# Side-chain swaps in a minibinder against a bacterial DUF433 domain-containing protein

Target, the DUF433 domain-containing protein: MASTALNLPSQLKQEAEEWANRQGISLDQFIVWAVAEKVGGLKQAIDDPRFPHVTYRRGAAGWPEPVLRGTGIRVQTIVVAHQIWRMDPSEIAADYDLTAEQVTNALAFYEAHRGEIEASLADEQTSEPVNHAI

Starting minibinder: SLEAILFNELRGRYEQGARFYEREVENSNADEEDKEEARRLLEEIKSALEEGDPEGITFIEEKQKQLRKQLRKMARQ

Backbone model:
């Protein structure tokens, strides 16, 4: 999507710039963080009770992402270990100091929420490894 | 050769994984000191991948394990 102009009232823009500056981030990053915080609050009402080991937590960028409860380890991390590195669940559990139930819960969450997880993984893989020589 | 073909496939996966881990490090709530250690491990992996030596795969695997341990430590923050 092409960038969209955001018309903040002047006073709000100035205050946001001051707060962003104090935190050492750009105005754009501050706005992304604030929107992610609001969206994340709305998403917390959508925890999936089928997967009791999975909840949402915000990282440094402010985006809520599904994590294994109490560990901070993202579901995406477990999925990458399983699918890219071809680790079986017992190897993942040992490597991350998790229970087999935690790992199985994360993988089952992925299967039920493939769109969300795959969109997140695709966003994290933004460069094109093969054909940049166009 | 078969070894070169398998290495090139694995290389692609490790490159994809390194990009994933770079974003995971930067999104972490961990101390900057811990993030720097994770970045150091990533740099070692990326350098070995750029060399393209099939004998380097064991080194890359070992560094991946160290990186995952570091990321687990960081995740608890």
């Amino acid at each position: 999507m092409a960038s969209t102009a955001l018309n903040l009232p002047s006073q709000l823009k100035q205050e946001a710039e001051e707060w962003a500056n104090r935190q050492g981030i750009s105005l754009d990053q501050f706005i992304v963080w604030a929107v992610a915080e609001k969206v994340g609050g709305l998403k917390q009402a959508i925890d999936d009770p089928r997967f009791p080991h999975v909840t949402y937590r915000r990282g440094a960028a402010g985006w809520p992402e599904p994590v294994l409860r109490g560990t901070g380890i993202r579901v995406q991390t477990i999925v990458v270990a399983h699918q890219i590195w071809r680790m079986d669940p017992s190897e993942i559990a040992a490597d991350y100091d998790l229970t087999a139930e935690q790992v199985t819960n994360a993988l089952a969450f992925y299967e039920a929420h493939r769109g969300e997880i795959e969109a997140s993984l695709a966003d994290e893989q933004t460069s094109e490894p093969v054909n940049h020589a166009i | 050769s078969l070894e070169a073909i398998l290495f090139n496939e694995l290389r692609g996966r490790y490159e994809q994984g390194a990009r994933f881990y770079e974003r995971e490090v930067e999104n972490s709530n961990a101390d900057e000191e811990d993030k720097e250690e994770a970045r150091r491990l990533l740099e070692e992996i990326k350098s070995a991948l750029e060399e393209g030596d099939p004998e380097g795969i064991t080194f890359i695997e070992e560094k991946q394990k160290q990186l995952r341990k570091q990321l687990r430590k960081m995740a608890r923050q």

All structures and binding outcomes here are computed predictions, with no measurements behind them.

## F20Y

The first mutant modeled is F20Y, and it appears to impair binding severely. In the starting design, F20 on binder helix 1 lies against target R74, Q76, T77, V80, L121 and E124. Tyrosine adds only a hydroxyl, which may be hard to accommodate in these close surroundings, but the mutant has no reliable pose to confirm this. The start remains the working design.

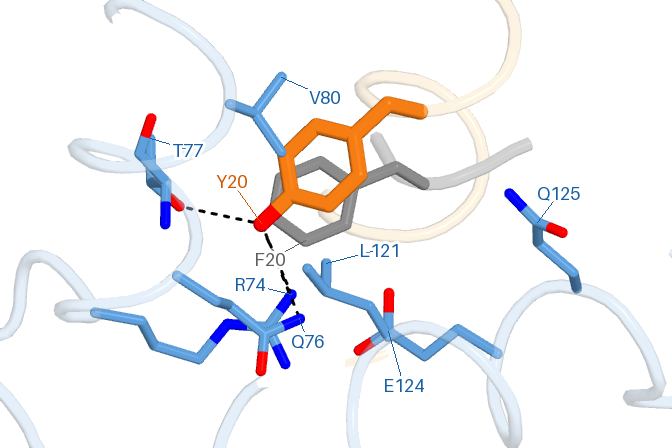
F20Y near target V80, L121 and E124, with the old side chain in gray, the new one in orange and target residues in blue. These views use one predicted model apiece and draw its polar contacts as dashes; the text follows the consensus of the predictions, so the two can differ.

## Y14F/F20S/R23L/A75G

Y14F/F20S/R23L/A75G greatly weakens predicted binding and is dropped. Before the swaps, binder Y14 rests on target W85, binder R23 hydrogen-bonds to the target backbone at D123 and E124, and binder A75 meets target G72 and I73. Leucine cannot make arginine's side-chain bonds, and serine gives up the ring at position 20. Either loss could matter, but no dependable complex emerges.

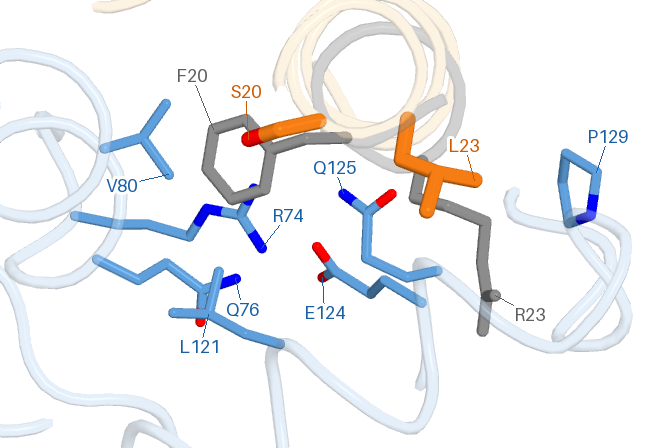
F20S and R23L with target V80, L121, E124 and P129.

## G17S/F20L/R72K/A75P

Introduce G17S/F20L/R72K/A75P and the result is a steep decline in predicted binding. In the working design, which stays, G17 grazes target W85 and R72 lies along target Y96 and D97. The mutant's placement is uncertain. Proline may distort the end of helix 3, where the backbone of binder A75 bonds to target R57, and leucine may cover less surface than the ring it replaces.

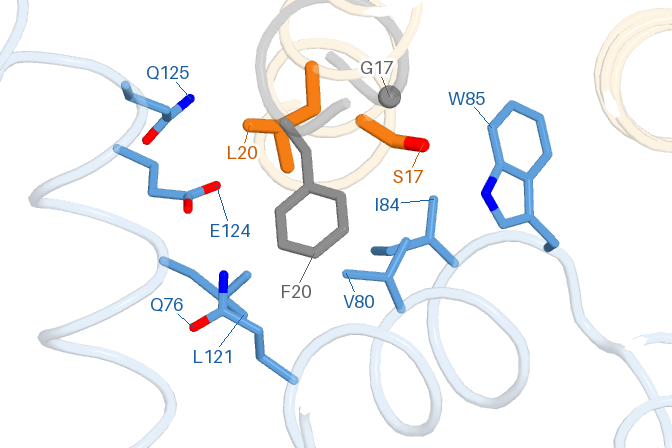
F20L and G17S with target V80, I84, W85 and L121.

## Q16K/F20Y/Y21V/E61K

The Q16K/F20Y/Y21V/E61K mutant, built from the starting design, is predicted to be the stronger binder and becomes the working design. The pose shifts, leaving binder Y20 against target V80, L121 and Q125. Binder V21 still touches target W85, without the former tyrosine's hydrogen bond. Binder K16 keeps the contact with target I84, while position 61 has no lasting partner before or after.

Elsewhere, binder R23 trades its bond to the target backbone at D123 for one at S127 and reaches target P129, while binder N27 loses bonds to the target's A60–A61 loop. Since F20Y alone is unfavorable, its effect seems to depend on the accompanying swaps. The smaller V21 may let the helix settle differently, though no mutant isolates this.

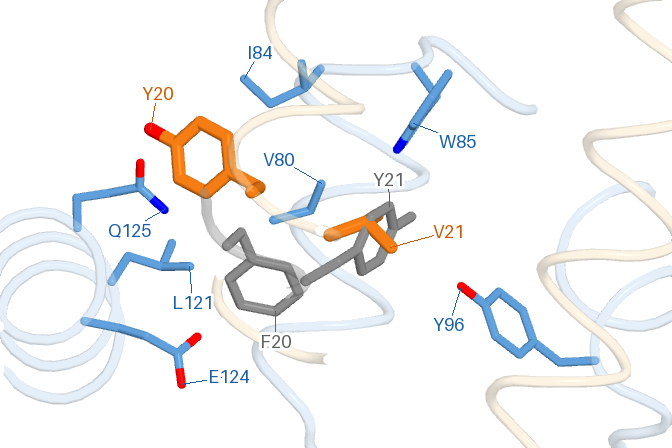
F20Y and Y21V with target V80, W85, L121 and Q125.

## N8D/Y20F

Modeled next is N8D/Y20F, which appears to impair binding and is set aside. Binder F20 touches target V80, L121 and Q125 just as the tyrosine does, and position 8 makes no persistent contact in either form. Binder R23, however, loses its bond to the target backbone at E124 and its contacts with Q125 and P129. The hydroxyl may help seat helix 1 in this pose, or the new charge at position 8 may act indirectly.

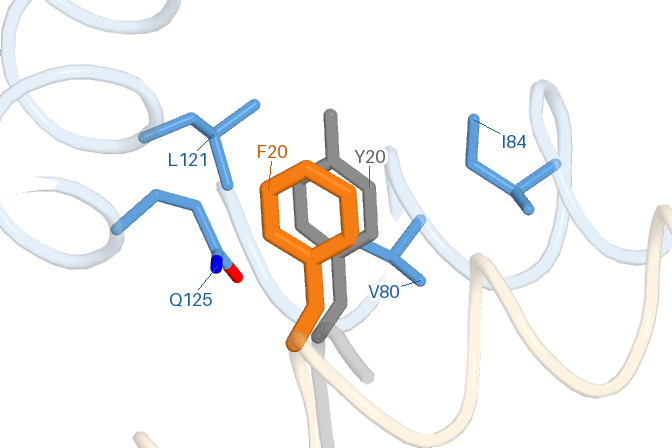
Y20F with target V80, I84, L121 and Q125.

## R13L/E24W/E26L/R72I

R13L/E24W/E26L/R72I sharply weakens computed binding, so the working design stands. Removing binder R13 should ease repulsion from target R86. However, the swaps also remove binder E24, which hydrogen-bonds to target T77, binder E26, which touches target P129, and binder R72, which bonds to the target backbone at Y96. No trustworthy pose results, plausibly because hydrophobic side chains serve the polar partners poorly.

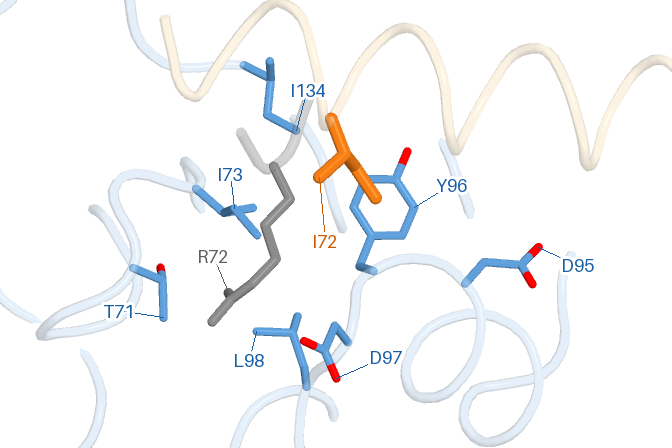
R72I with target T71, I73, Y96 and D97.

## T58D/M74I

Introduce T58D/M74I and predicted binding improves, making this the working design. Both positions lie on binder helix 3, and neither holds a steady contact with the target before or after. Binder R23 and E26 actually lose touch with target Q125 and P129, respectively. The contacts do not explain the gain.

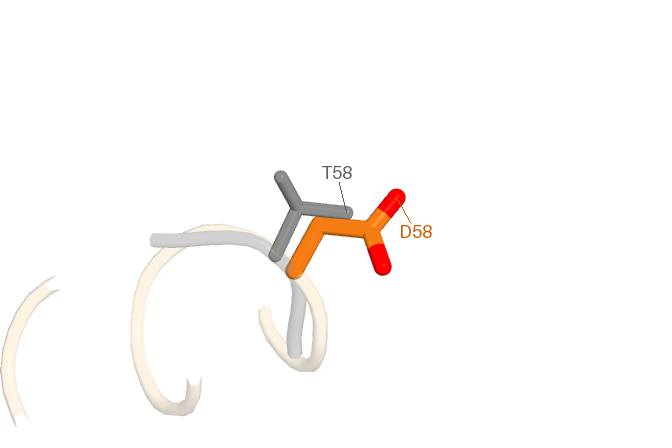
T58D, with no target residue near enough to be drawn.

## E24A/Q64Y

Built from the new working design, E24A/Q64Y is predicted to be much the weaker binder and is discarded. Alanine lacks the carboxylate with which binder E24 bonds to target T77, next to the positive target R74. Binder Q64 only brushes target W85, and a tyrosine might crowd it. Without a credible pose, the two explanations cannot be separated.

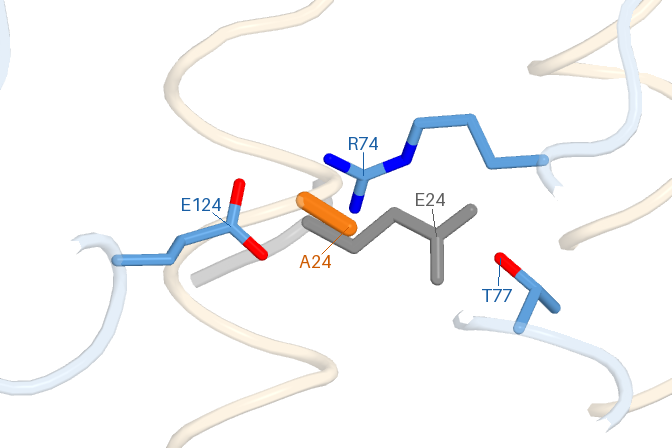
E24A laid onto the earlier design's pose, with target R74, T77 and E124.

## N27S

The swap modeled here is N27S, and it appears to reduce binding. Binder N27, late in helix 1, hydrogen-bonds to target E124 in the working design. Serine makes only glancing contact with target A60 and R74, probably because it is too short to reach the glutamate. Contacts from binder R23 to target P129 and from binder K69 to target D95 also disappear. Asparagine is retained.

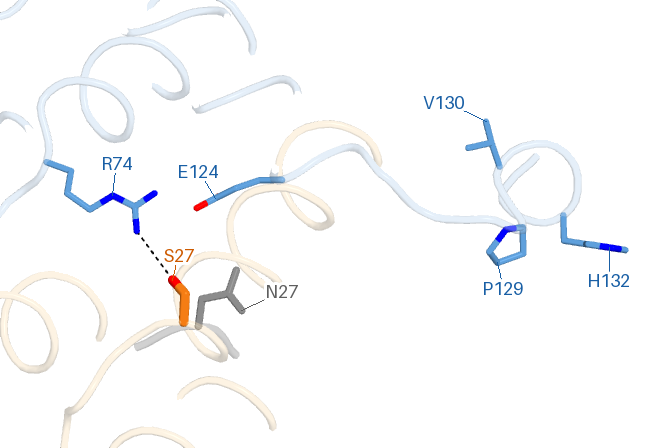
N27S with target R74, E124 and P129.

## E9Y/Y20V/E26Q/K35S

E9Y/Y20V/E26Q/K35S weakens modeled binding by a wide margin and is not kept. The complex is too uncertain to read, but valine is unlikely to span target V80, L121 and Q125 as binder Y20 does. Target H132 may also lose its hydrogen bond from binder K35 on helix 2. Binder E26 bonds to that histidine through its backbone, which glutamine could preserve, and binder E9 has no regular partner.

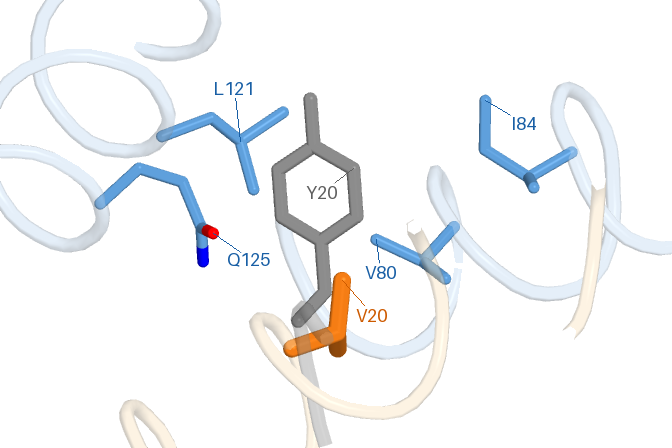
Y20V laid onto the earlier design's pose, with target V80, L121 and Q125.

## R19V/Y20F/E26K/R68G

Introduce R19V/Y20F/E26K/R68G and what follows is a large drop in predicted binding. Binder R68 stretches across target W85, M87, D95 and Y96 and forms a salt bridge with D95, whereas glycine scarcely reaches D95 and Y96. Binder F20 keeps the ring's contacts, but V19 and K26 lose touch with target Q125 and H132, and binder N27 loses its bond to target E124. Lost packing and a more flexible helix 3 are plausible contributors. None of these swaps is kept.

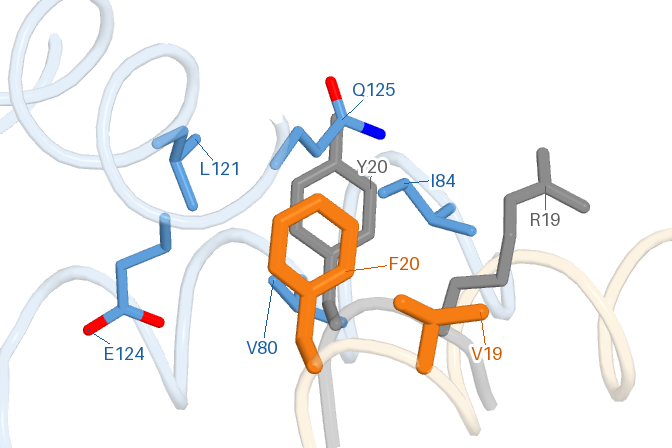
Y20F and R19V with target V80, L121 and Q125.

## R19K/Q64F/R68M/A75R

Compared with the working design, R19K/Q64F/R68M/A75R is expected to be by far the weaker binder and is rejected. Binder R19 and Q64 have only light contacts to lose, but R68 is extensively packed, and A75 sits close against target G72 and I73. An arginine at position 75 may be too large, and it brings positive charge near target R57 and R74. No well-defined pose is available to test this.

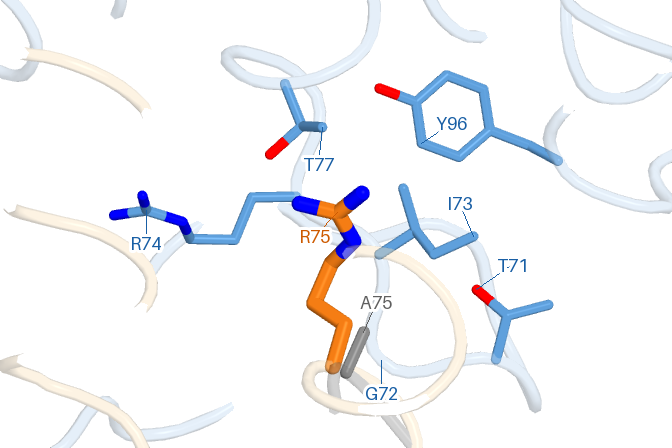
A75R laid onto the earlier design's pose, with target G72, I73 and R74.

## K16V/N27L

In this case the model is of K16V/N27L, which appears to impair binding greatly. Binder V16 still touches target I84. Binder L27 remains against target E124, but offers a hydrocarbon where the amide offers a hydrogen bond. Together with N27S, this suggests that the bond matters, although valine's low helix propensity may contribute. The working design is unchanged.

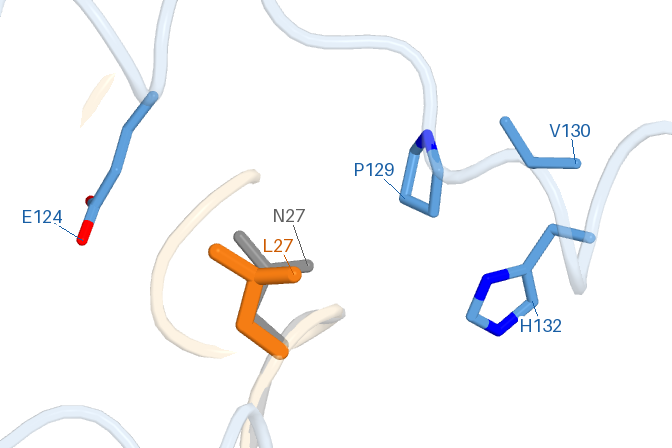
N27L with target E124, P129, V130 and H132.

## E24H/R72T

E24H/R72T strongly weakens predicted binding and is abandoned, with no convincing placement on the target. Histidine lacks the negative charge of binder E24 beside target R74 and T77. Threonine is probably too short to follow binder R72 along target T71, I73 and D97 to the backbone of Y96. Either loss could account for the decline.

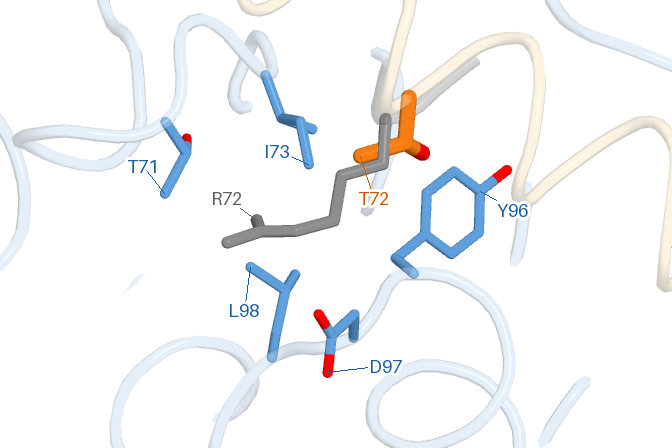
R72T with target T71, I73, Y96 and D97.

## L71Q

Introduce L71Q and the prediction is an improvement in binding, so the swap joins the working design. Binder L71 on helix 3 leans on target Y96, and glutamine keeps that contact while adding a hydrogen bond. An amide plausibly suits a tyrosine, which offers a polar group as well as a ring. The gain comes despite the loss of the salt bridge between binder R68 and target D95.

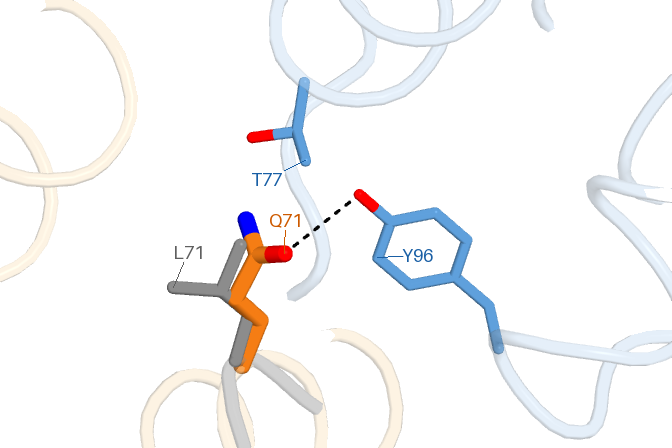
L71Q with target T77 and Y96.

## K16F/R76A

The K16F/R76A mutant is predicted to bind about as well as the working design and is not adopted. Binder K16 and R76 barely engage the target, whereas F16 lies on target I84 and Q125, and A76 makes a backbone-to-backbone bond with target T71. Binder Y20 gains bonds to target R74 and the T77 backbone but leaves Q125, and binder R23 releases target E124. The gains and losses may simply cancel.

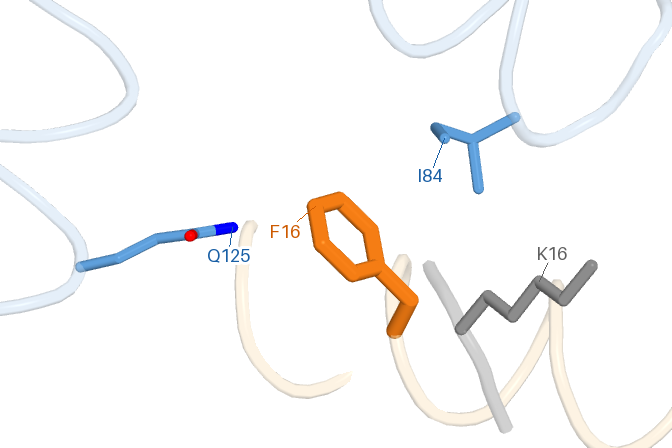
K16F with target I84 and Q125.

## The resulting design

The best design overall carries Q16K/F20Y/Y21V/T58D/E61K/L71Q/M74I. It is predicted to bind far better than the start, with a confidently modeled interface.

Its sequence: SLEAILFNELRGRYEKGARYVEREVENSNADEEDKEEARRLLEEIKSALEEGDPEGIDFIKEKQKQLRKQQRKIARQ

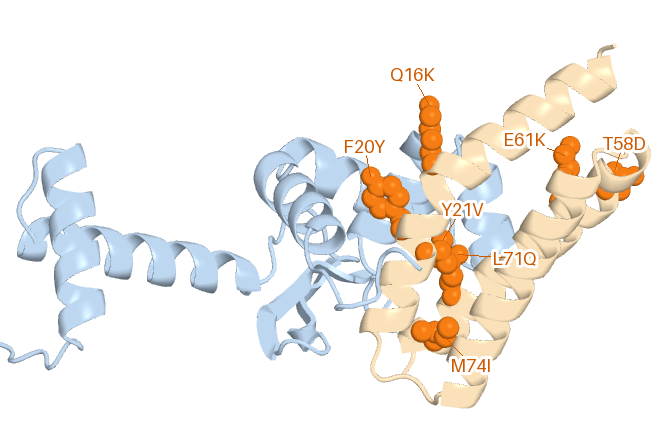
The whole final complex, with the target in pale blue, the binder in pale orange and side chains that differ from the start as orange spheres.

## What this target asks of a binder

On helix 1, the predictions favor an aromatic ring at position 20 against target V80, L121 and Q125, with tyrosine favored only in the shifted pose that accompanies Q16K/Y21V/E61K. Binder R13, Y14 and V21 gather around target W85. The neighboring positions call for polar side chains with enough reach: binder R19 to target Q125, binder R23 to the target backbone at E124 and S127, binder E24 to target R74 and T77, and binder N27 to target E124.

On helix 3, they favor long polar side chains, binder R68, K69, Q71 and R72, around target D95, Y96 and D97, and a small alanine at position 75 against target G72 and I73. Single swaps support the amides at binder positions 27 and 71, while most other preferences are inferred from combined swaps and modeled contacts.

The predictions discourage shrinking binder position 20, removing the carboxylate at 24, putting short or hydrophobic residues at 27, 68 or 72, and placing glycine, proline or arginine at 75.